Designing a nanobody against a bacterial mannose-6-phosphate isomerase type II C-terminal domain-containing protein

A glutamate stands on one of the target's strands, between a lysine and an isoleucine, in a site where charged and oily side chains lie close together. The target is a bacterial mannose-6-phosphate isomerase type II C-terminal domain-containing protein, and the binder is a nanobody of 126 residues. Every structure and binding effect here is computed, and none is measured.

Target sequence: MYHFTEERPWGGFENLLEADTHKVKRLVVKPGQRLSYQLHRKRQEHWFIVSGNGIATIDDKEISIQQGDTLDVAIEQKHRIANTGDEDLIFIEVQIGTYFGEDDIERLSDDYQRA

Starting nanobody: QVQLQESGGGLVAAGGSLRLSCAASGNTSNISKMGWYRQAPGKERELVASIGLLGGTKYADSVKGRFTISRDNAKNTVYLAMASLKPEDTAVYYCAAKEIITARNRRNYDDEPDYWGQGTQVTVSS

Modelled complex:
């Protein structure tokens, strides 16, 4: 059981560190679930896969991910992560940019009708 | 190696419908995107539709609203439902598949399919 700052339909996340120039989150994606296909206008993201495996989609390219993998997401780059395994998919996200509010999001498609 | 087996082509009157199927066999565990390309006489091969492992679709503008791509991952099979067919849709239709890339190999990505079927003729009469 993970402590979440916020729960989401696909799992949840904890805010680990928040500063003027960066924000760090730990995200947990339940088996079979995935985040919305989305972009951010004011930040870039850097992901480190802690455990589990799945598929990331970056600008419509599907990329297999597993423990130890890293990916970078540029400002305005479309992205999604999906847990295609049987265990929780856990990753650390470092955000760099000018604004880190959860309202900086444009959802292109969403399994949970939030777009 | 992956083999792609196409079926469902043929002759059809304008306004009619056809459904193409493509079954993948062999070492299919690493297949991500599958799709359909077509080549009309005297033209270059063009993407018609593609579908990712997770269901994302892309369509050529000329077929949007008329063609639907779908995928059955359990059968490793992709389908192209073609409706409201026009003589301009006459072409050889090729099934294509792309191997999944890893995070480590991401920088070497290109969009060229890794595997192709032999093609199936679709002819739409006026």
């Amino acid at each position: 059981m993970y402590h979440f700052t916020e729960e989401r339909p696909w799992g949840g996340f904890e805010n680990l560190l928040e500063a003027d120039t960066h924000k760090v989150k730990r995200l947990v994606v339940k088996p079979g679930q995935r985040l919305s296909y989305q972009l951010h206008r004011k930040r870039q993201e850097h992901w480190f896969i802690v455990s589990g495996n799945g598929i990331a989609t970056i600008d419509d390219k599907e990329i297999s991910i597993q423990q130890g993998d890293t990916l970078d997401v540029a400002i305005e780059q479309k992205h999604r992560i999906a847990n295609t395994g049987d265990e929780d998919l856990i990753f650390i996200e470092v955000q760099i940019g000018t604004y880190f509010g959860e309202d900086d999001i444009e959802r292109l498609s969403d399994d949970y009708q939030r777009a | 190696q992956v083999q792609l087996q196409e079926s469902g082509g043929g002759l059809v009157a304008a306004g009619g419908s056809l459904r193409l199927s493509c079954a993948a066999s062999g070492n299919t565990s690493n297949i991500s995107k599958m799709g359909w390309y077509r080549q009309a006489p005297g033209k270059e091969r063009e993407l018609v539709a593609s579908i990712g492992l997770l269901g994302g679709t892309k369509y050529a503008d000329s077929v949007k609203g008329r063609f639907t791509i779908s995928r059955d991952n359990a059968k490793n099979t992709v389908y192209l439902a073609m409706a409201s067919l026009k003589p301009e849709d006459t072409a050889v239709y090729y099934c294509a598949a792309k191997e999944i890339i890893t995070a480590r190999n991401r920088r070497n990505y290109d969009d060229e399919p890794d595997y192709w079927g032999q093609g199936t003729q679709v002819t739409v009469s006026s």

Numbering runs sequentially along each chain and follows no antibody scheme. That glutamate is the target's Glu62, and at the start it hydrogen bonds to the backbone of the binder's Leu53 and Leu54 in CDR2. The binder's CDR3 lies against target Lys61, Ile63, Ser64, Asp69 and Leu71. Edits are always to the binder, and each variant is built on the best design so far, called the working design.

1. After S32A in CDR1, is the binder predicted to attach to the target better than before? No, about as before. The binder's Ser32 only grazes target Glu62, and alanine does the same. The serine hydroxyl appears to contribute little, and the working design stays as it is.

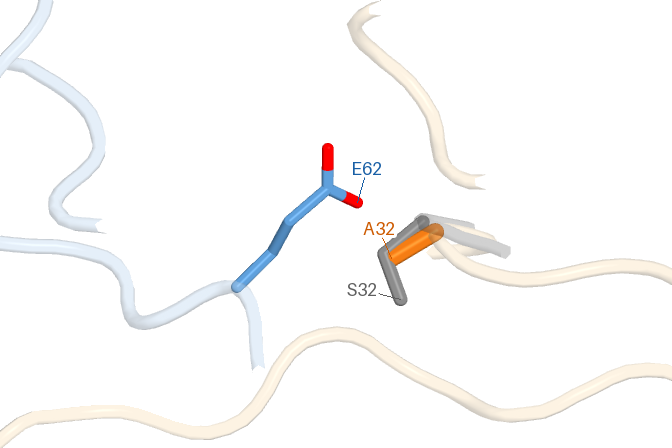
S32A is shown beside target Glu62, with the old side chain in gray, the new one in orange and target residues in blue. The close-ups each come from a single predicted structure, whose polar contacts are dashed; the description keeps to bonds found in a majority of the models.

2. Does the L53G variant, edited in CDR2, lose or gain predicted affinity? It loses a great deal. The binder's Leu53 rests on target Ile55 while its backbone bonds to Glu62, but with glycine no reliable bound structure emerges. Removing the side chain probably costs a hydrophobic contact and loosens the loop. Leucine stays.

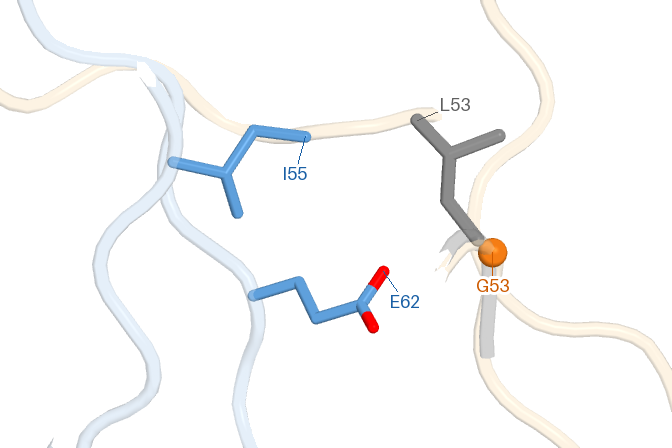
L53G is shown with target Ile55 and Glu62.

3. Assuming the I100F variant were built, would this CDR3 edit beat the working design? Probably not; it is predicted to fall far short. The binder's Ile100 sits against target Ile63 and Ser64, whereas the phenylalanine variant cannot be placed with confidence. Both residues are hydrophobic, so the likely difficulty is the size and flat shape of the ring. The edit is dropped.

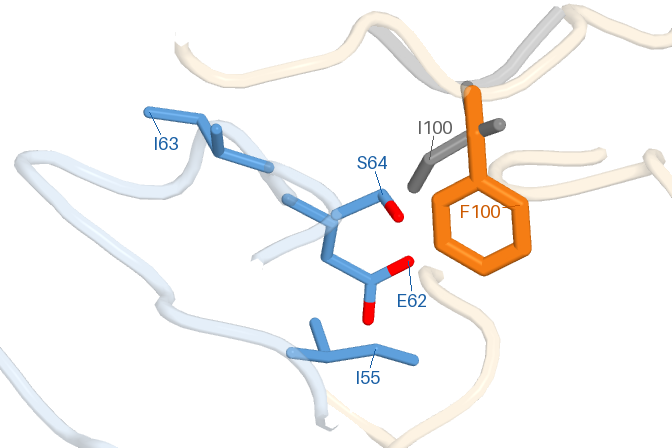
I100F is shown with target Ile55, Glu62, Ile63 and Ser64.

4. Is the Y109D variant, edited further along CDR3, expected to bind worse than the working design? No, they are comparable. The binder's Tyr109 leans on target Lys61. Aspartate keeps that contact and adds a salt bridge and a backbone hydrogen bond to the lysine, while binder Arg104 reaches target Asp69. Perhaps the cost of pulling water away from the charges offsets their pairing. Tyrosine remains.

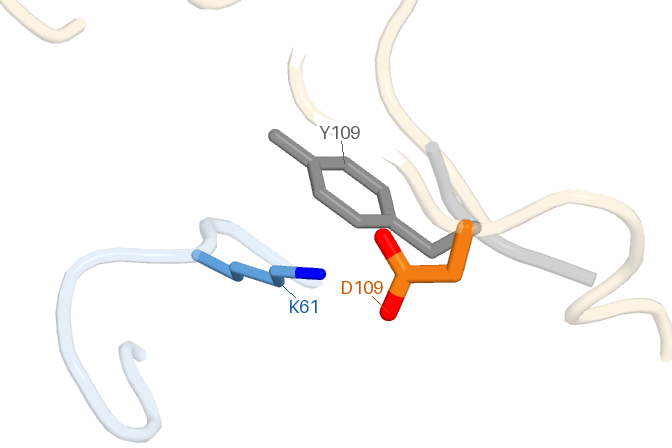
Y109D is shown with target Lys61.

5. Does S32Y improve predicted binding, or is it a liability? It is a severe liability. The binder's serine only skims target Glu62, yet tyrosine in its place leaves the complex without a trustworthy arrangement. Since alanine is tolerated, this CDR1 position may simply lack room for a ring. Serine is retained.

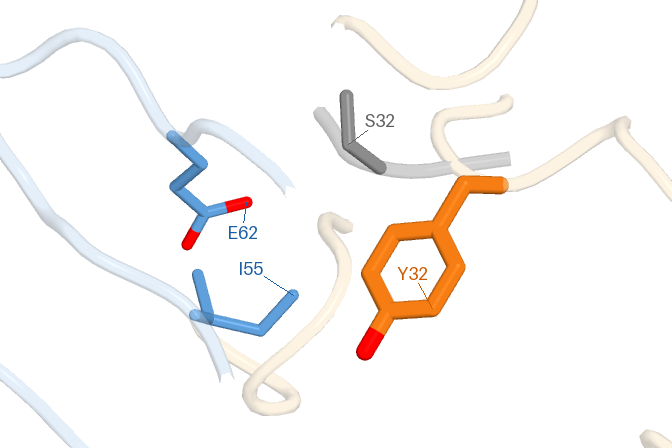
S32Y is shown with target Ile55 and Glu62.

6. After I100T, does predicted binding go down? Yes, it goes down. Threonine branches like isoleucine but is shorter and polar, and no dependable pose replaces the original fit against target Ile63 and Ser64. Taken with the phenylalanine result, this suggests that the position needs both a nonpolar surface and a particular shape. Ile100 stays in the binder.

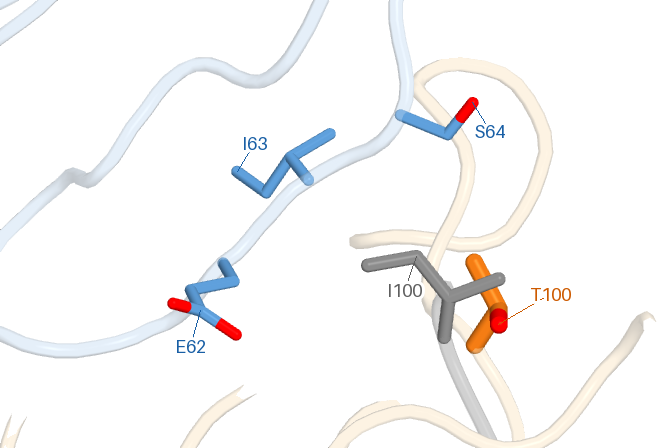
I100T is shown with target Glu62, Ile63 and Ser64.

7. With R106I in CDR3, is the binder expected to attach more tightly? Yes, it attaches better in the prediction. The binder's Arg106 lies on target Leu71, while isoleucine settles against Ile63 instead. Both target residues are hydrophobic, so an uncharged side chain plausibly suits this patch better than arginine does. R106I enters the working design.

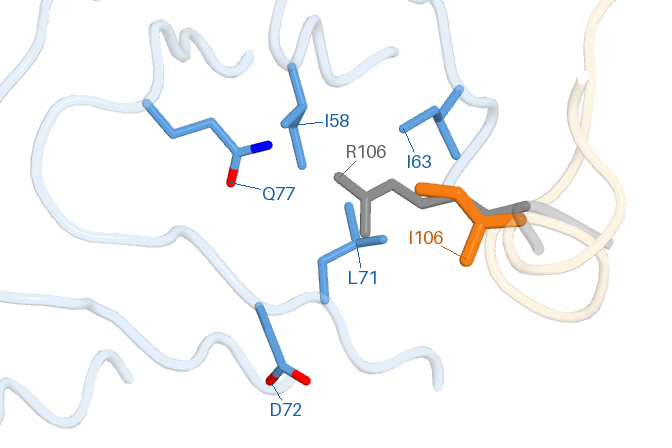
R106I is shown with target Ile58, Ile63, Leu71, Asp72 and Gln77.

8. Does a variant with both I106Y and Y109L lose or gain computed affinity? Neither gain nor loss. The binder's Tyr106 spreads over target Ile58, Ile63 and Leu71, and hydrogen bonds through its backbone to Lys61 and through its hydroxyl to the backbone of Asp72. Leu109 trades side-chain contact with Lys61 for a backbone bond, and binder Arg107 pairs with Asp72. However, binder Ile100 leaves target Ile55 and Ile63, and binder Ile101 shifts from Ile63 to Lys61. The gains and losses may cancel, and neither edit is adopted here.

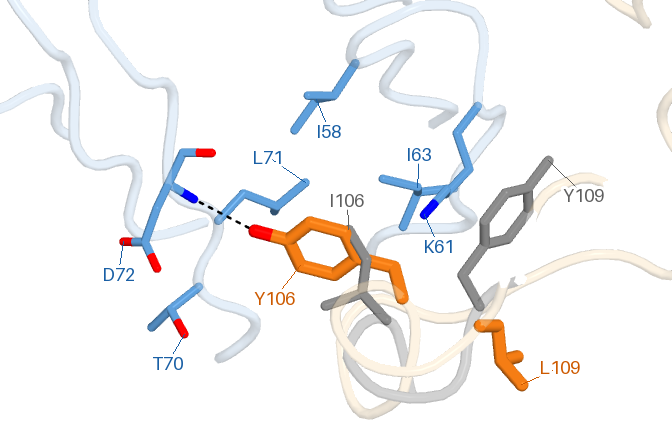
I106Y and Y109L are shown with target Ile58, Lys61, Ile63, Thr70, Leu71 and Asp72.

9. If a variant combining L54T in CDR2 with I101L and I106Y in CDR3 were built, would it beat the working design? Most likely yes, by the prediction. The binder's Thr54 preserves leucine's contact with target Ile55 and its backbone bonds to Arg34 and Glu62, and adds a side-chain bond to Glu62. Leu101 keeps Ile63, reaches Lys61 and extends the backbone pairing from Ser64 to Glu62, much as neighbouring strands pair in a sheet. Tyr106 again covers the hydrophobic patch and bonds to Lys61 and Asp72.

Binder Lys58 and Arg107 also form salt bridges with target Asp60 and Asp72, respectively, although binder Ala103 lets go of Ser64 and Leu71. No single edit can claim the gain, and all three are carried forward.

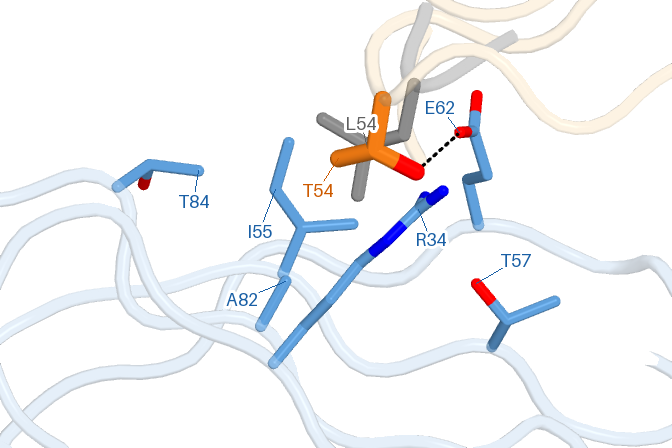
L54T is shown with target Arg34, Ile55, Thr57, Glu62, Ala82 and Thr84.

10. Is a variant with T54Y, D110S and D111E predicted to be worse at binding? Yes, far worse. Beforehand, the binder's Thr54 is tied to target Arg34, Ile55 and Glu62, while Asp110 and Asp111 in CDR3 only brush Lys61, with Asp111 also near Asp60. Afterwards the binding mode is uncertain. Crowding by the tyrosine is plausible, but the other edits could be responsible too. All three are set aside.

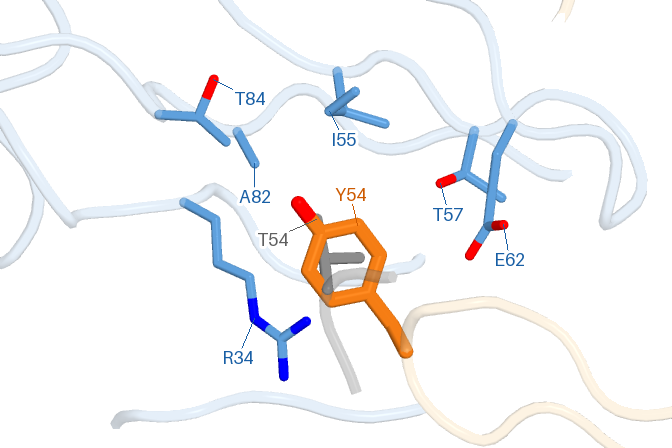
T54Y is shown with target Arg34, Ile55, Thr57, Glu62, Ala82 and Thr84.

11. Does Y109L by itself help modelled binding, or is it a liability? It improves modelled binding. At this stage the binder's Tyr109 engages target Lys61 only through its backbone, and leucine does likewise. The salt bridge from binder Lys58 to target Asp60 even disappears, so the contacts do not explain the gain. Y109L joins the working design.

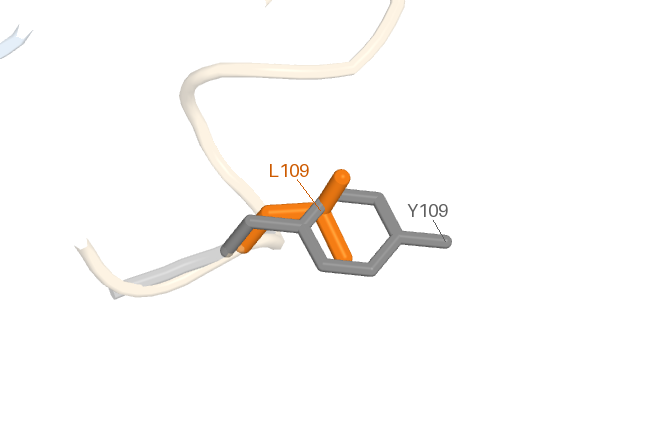
Y109L is shown with no target residue close enough to be drawn.

12. After G52Q and T54L, both in CDR2, does computed binding fall? No, it goes up instead. Where the binder's Gly52 hardly meets target Glu62, glutamine lies along it and hydrogen bonds to the backbone of Asp60. The restored Leu54 gives up threonine's side-chain bond but keeps the backbone bonds and the contact with Ile55. In CDR1, binder Ser32 and Lys33 release target Glu62 and Asp60, respectively. Glutamine's reach is a plausible source of the gain, though it is not tested alone. Both edits are kept.

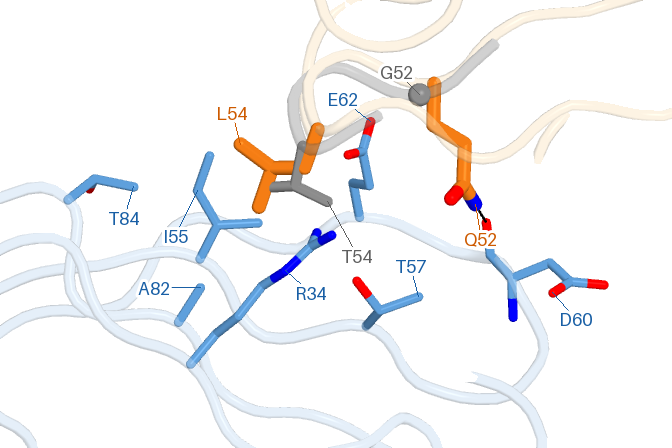
T54L and G52Q are shown with target Arg34, Ile55, Thr57, Asp60, Glu62, Ala82 and Thr84.

13. With S32N, L101Y and Y106R together, is the binder predicted to attach better? No, it attaches much less well. The binder's Asn32 gains a hydrogen bond to target Glu62, but Tyr101, while still touching Lys61 and Ile63, loses the backbone pairing with Glu62. Arg106 finds no lasting partner, abandoning all of tyrosine's contacts. Binder Leu53 also slips off target Ile55. Arginine's poor showing agrees with the R106I result, although the blame cannot be apportioned. The working design is unchanged.

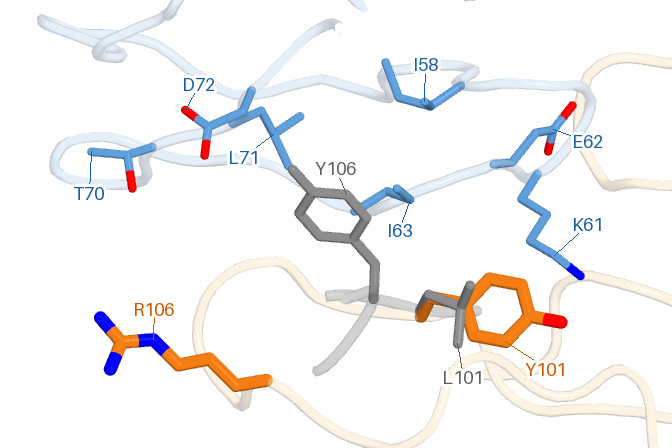
L101Y and Y106R are shown with target Ile58, Lys61, Glu62, Ile63, Thr70, Leu71 and Asp72.

14. Does pairing I100T with R107Y in CDR3 raise or lower expected affinity? It lowers it sharply. The binder's Ile100 now spans target Ile55, Ile63 and Ser64, and threonine fails to reach Ile55. Binder Arg107 bonds to the backbone of target Thr70 and forms a salt bridge with Asp72, whereas tyrosine offers only a hydrogen bond to Asp72. Binder Tyr106 and Asp111 also lose hold of target Lys61. I100T is already unfavorable alone, so the share due to R107Y is unclear. Neither is kept.

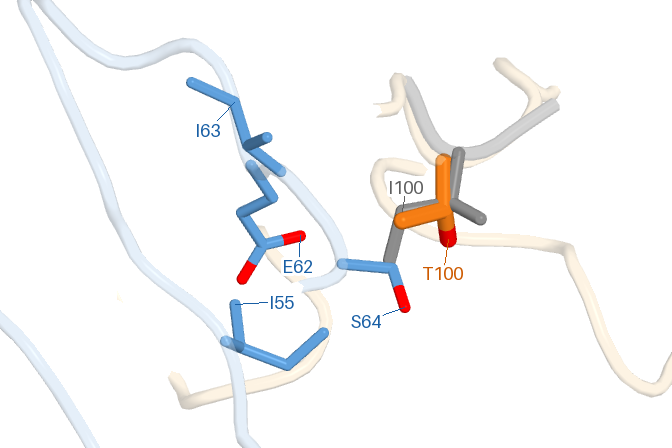
I100T is shown with target Ile55, Glu62, Ile63 and Ser64.

15. Were a variant with K33T in CDR1 and R107N built, would it outdo the working design? Probably not; it is predicted to fall short. Binder position 33 only grazes target Glu62 with either residue. Asn107, short and neutral, loses arginine's hold on Thr70 and Asp72, and Tyr106 loses its bond to Lys61. Binder Lys58 regains target Asp60, evidently without making up the difference. Losing arginine is the likelier cause, though the edits are not separated, and both are discarded.

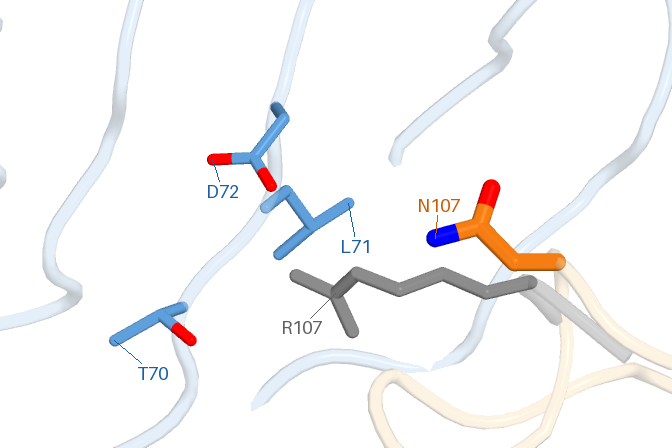
R107N is shown with target Thr70, Leu71 and Asp72.

16. Is the I100S variant modelled as a worse binder than the working design? Yes, much worse. Serine gives up isoleucine's contacts with target Ile55 and Ile63 and scarcely reaches Ser64. Despite some new contacts elsewhere, binder Leu101, Tyr106 and Arg107 lose hydrogen bonds to target Glu62, Lys61 and Thr70, respectively. This suggests that Ile100 helps seat the rest of CDR3, and it stays.

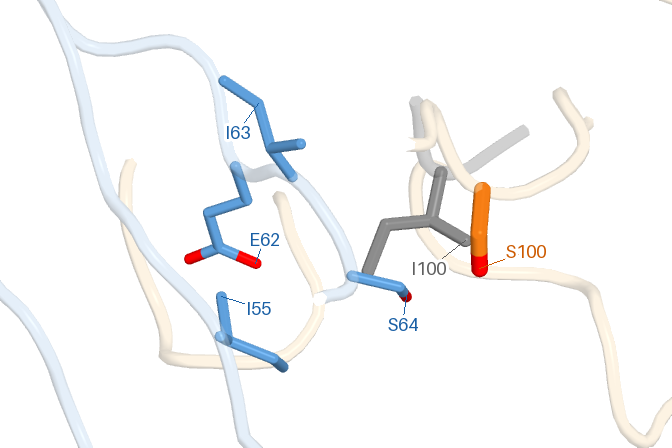
I100S is shown with target Ile55, Glu62, Ile63 and Ser64.

The best design overall is the one from variant 12, which differs from the start by G52Q, I101L, R106Y and Y109L. It is predicted to bind far better than the starting nanobody, and its interface is modelled with confidence.

Final nanobody: QVQLQESGGGLVAAGGSLRLSCAASGNTSNISKMGWYRQAPGKERELVASIQLLGGTKYADSVKGRFTISRDNAKNTVYLAMASLKPEDTAVYYCAAKEILTARNYRNLDDEPDYWGQGTQVTVSS

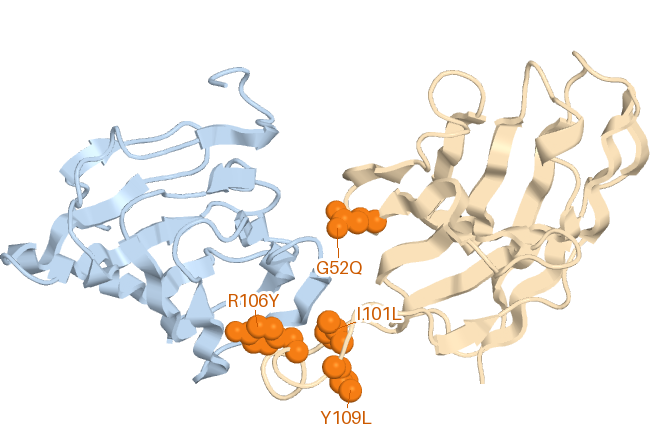
The whole final complex is shown with the target in pale blue, the binder in pale orange and the side chains that differ from the start as orange spheres.

What, then, does this target want? The predictions favor hydrophobic cover for its Ile55, Ile58, Ile63 and Leu71. Binder Leu53 and Ile100 have the clearest support, since every replacement tried lowers predicted binding. At binder position 106, isoleucine is preferred to arginine, and the best design uses tyrosine, which spans the patch and adds a hydrogen bond. Leucine is favored at 109, for reasons the contacts leave open.

Around that core, the predictions favor backbone hydrogen bonds from binder positions 53 and 54 to target Glu62, from 54 to Arg34, and from Leu101 to Glu62 and Ser64. Leucine or threonine can serve at 54. A long polar side chain at 52 and a positive charge at 107, facing target Asp72, also appear helpful, though the evidence comes from combined edits.

The predictions argue against glycine at binder position 53, a ring or a small polar residue at 100, tyrosine at 32 and arginine at 106. They also caution against chasing salt bridges, since adding one to target Lys61 brings no computed gain.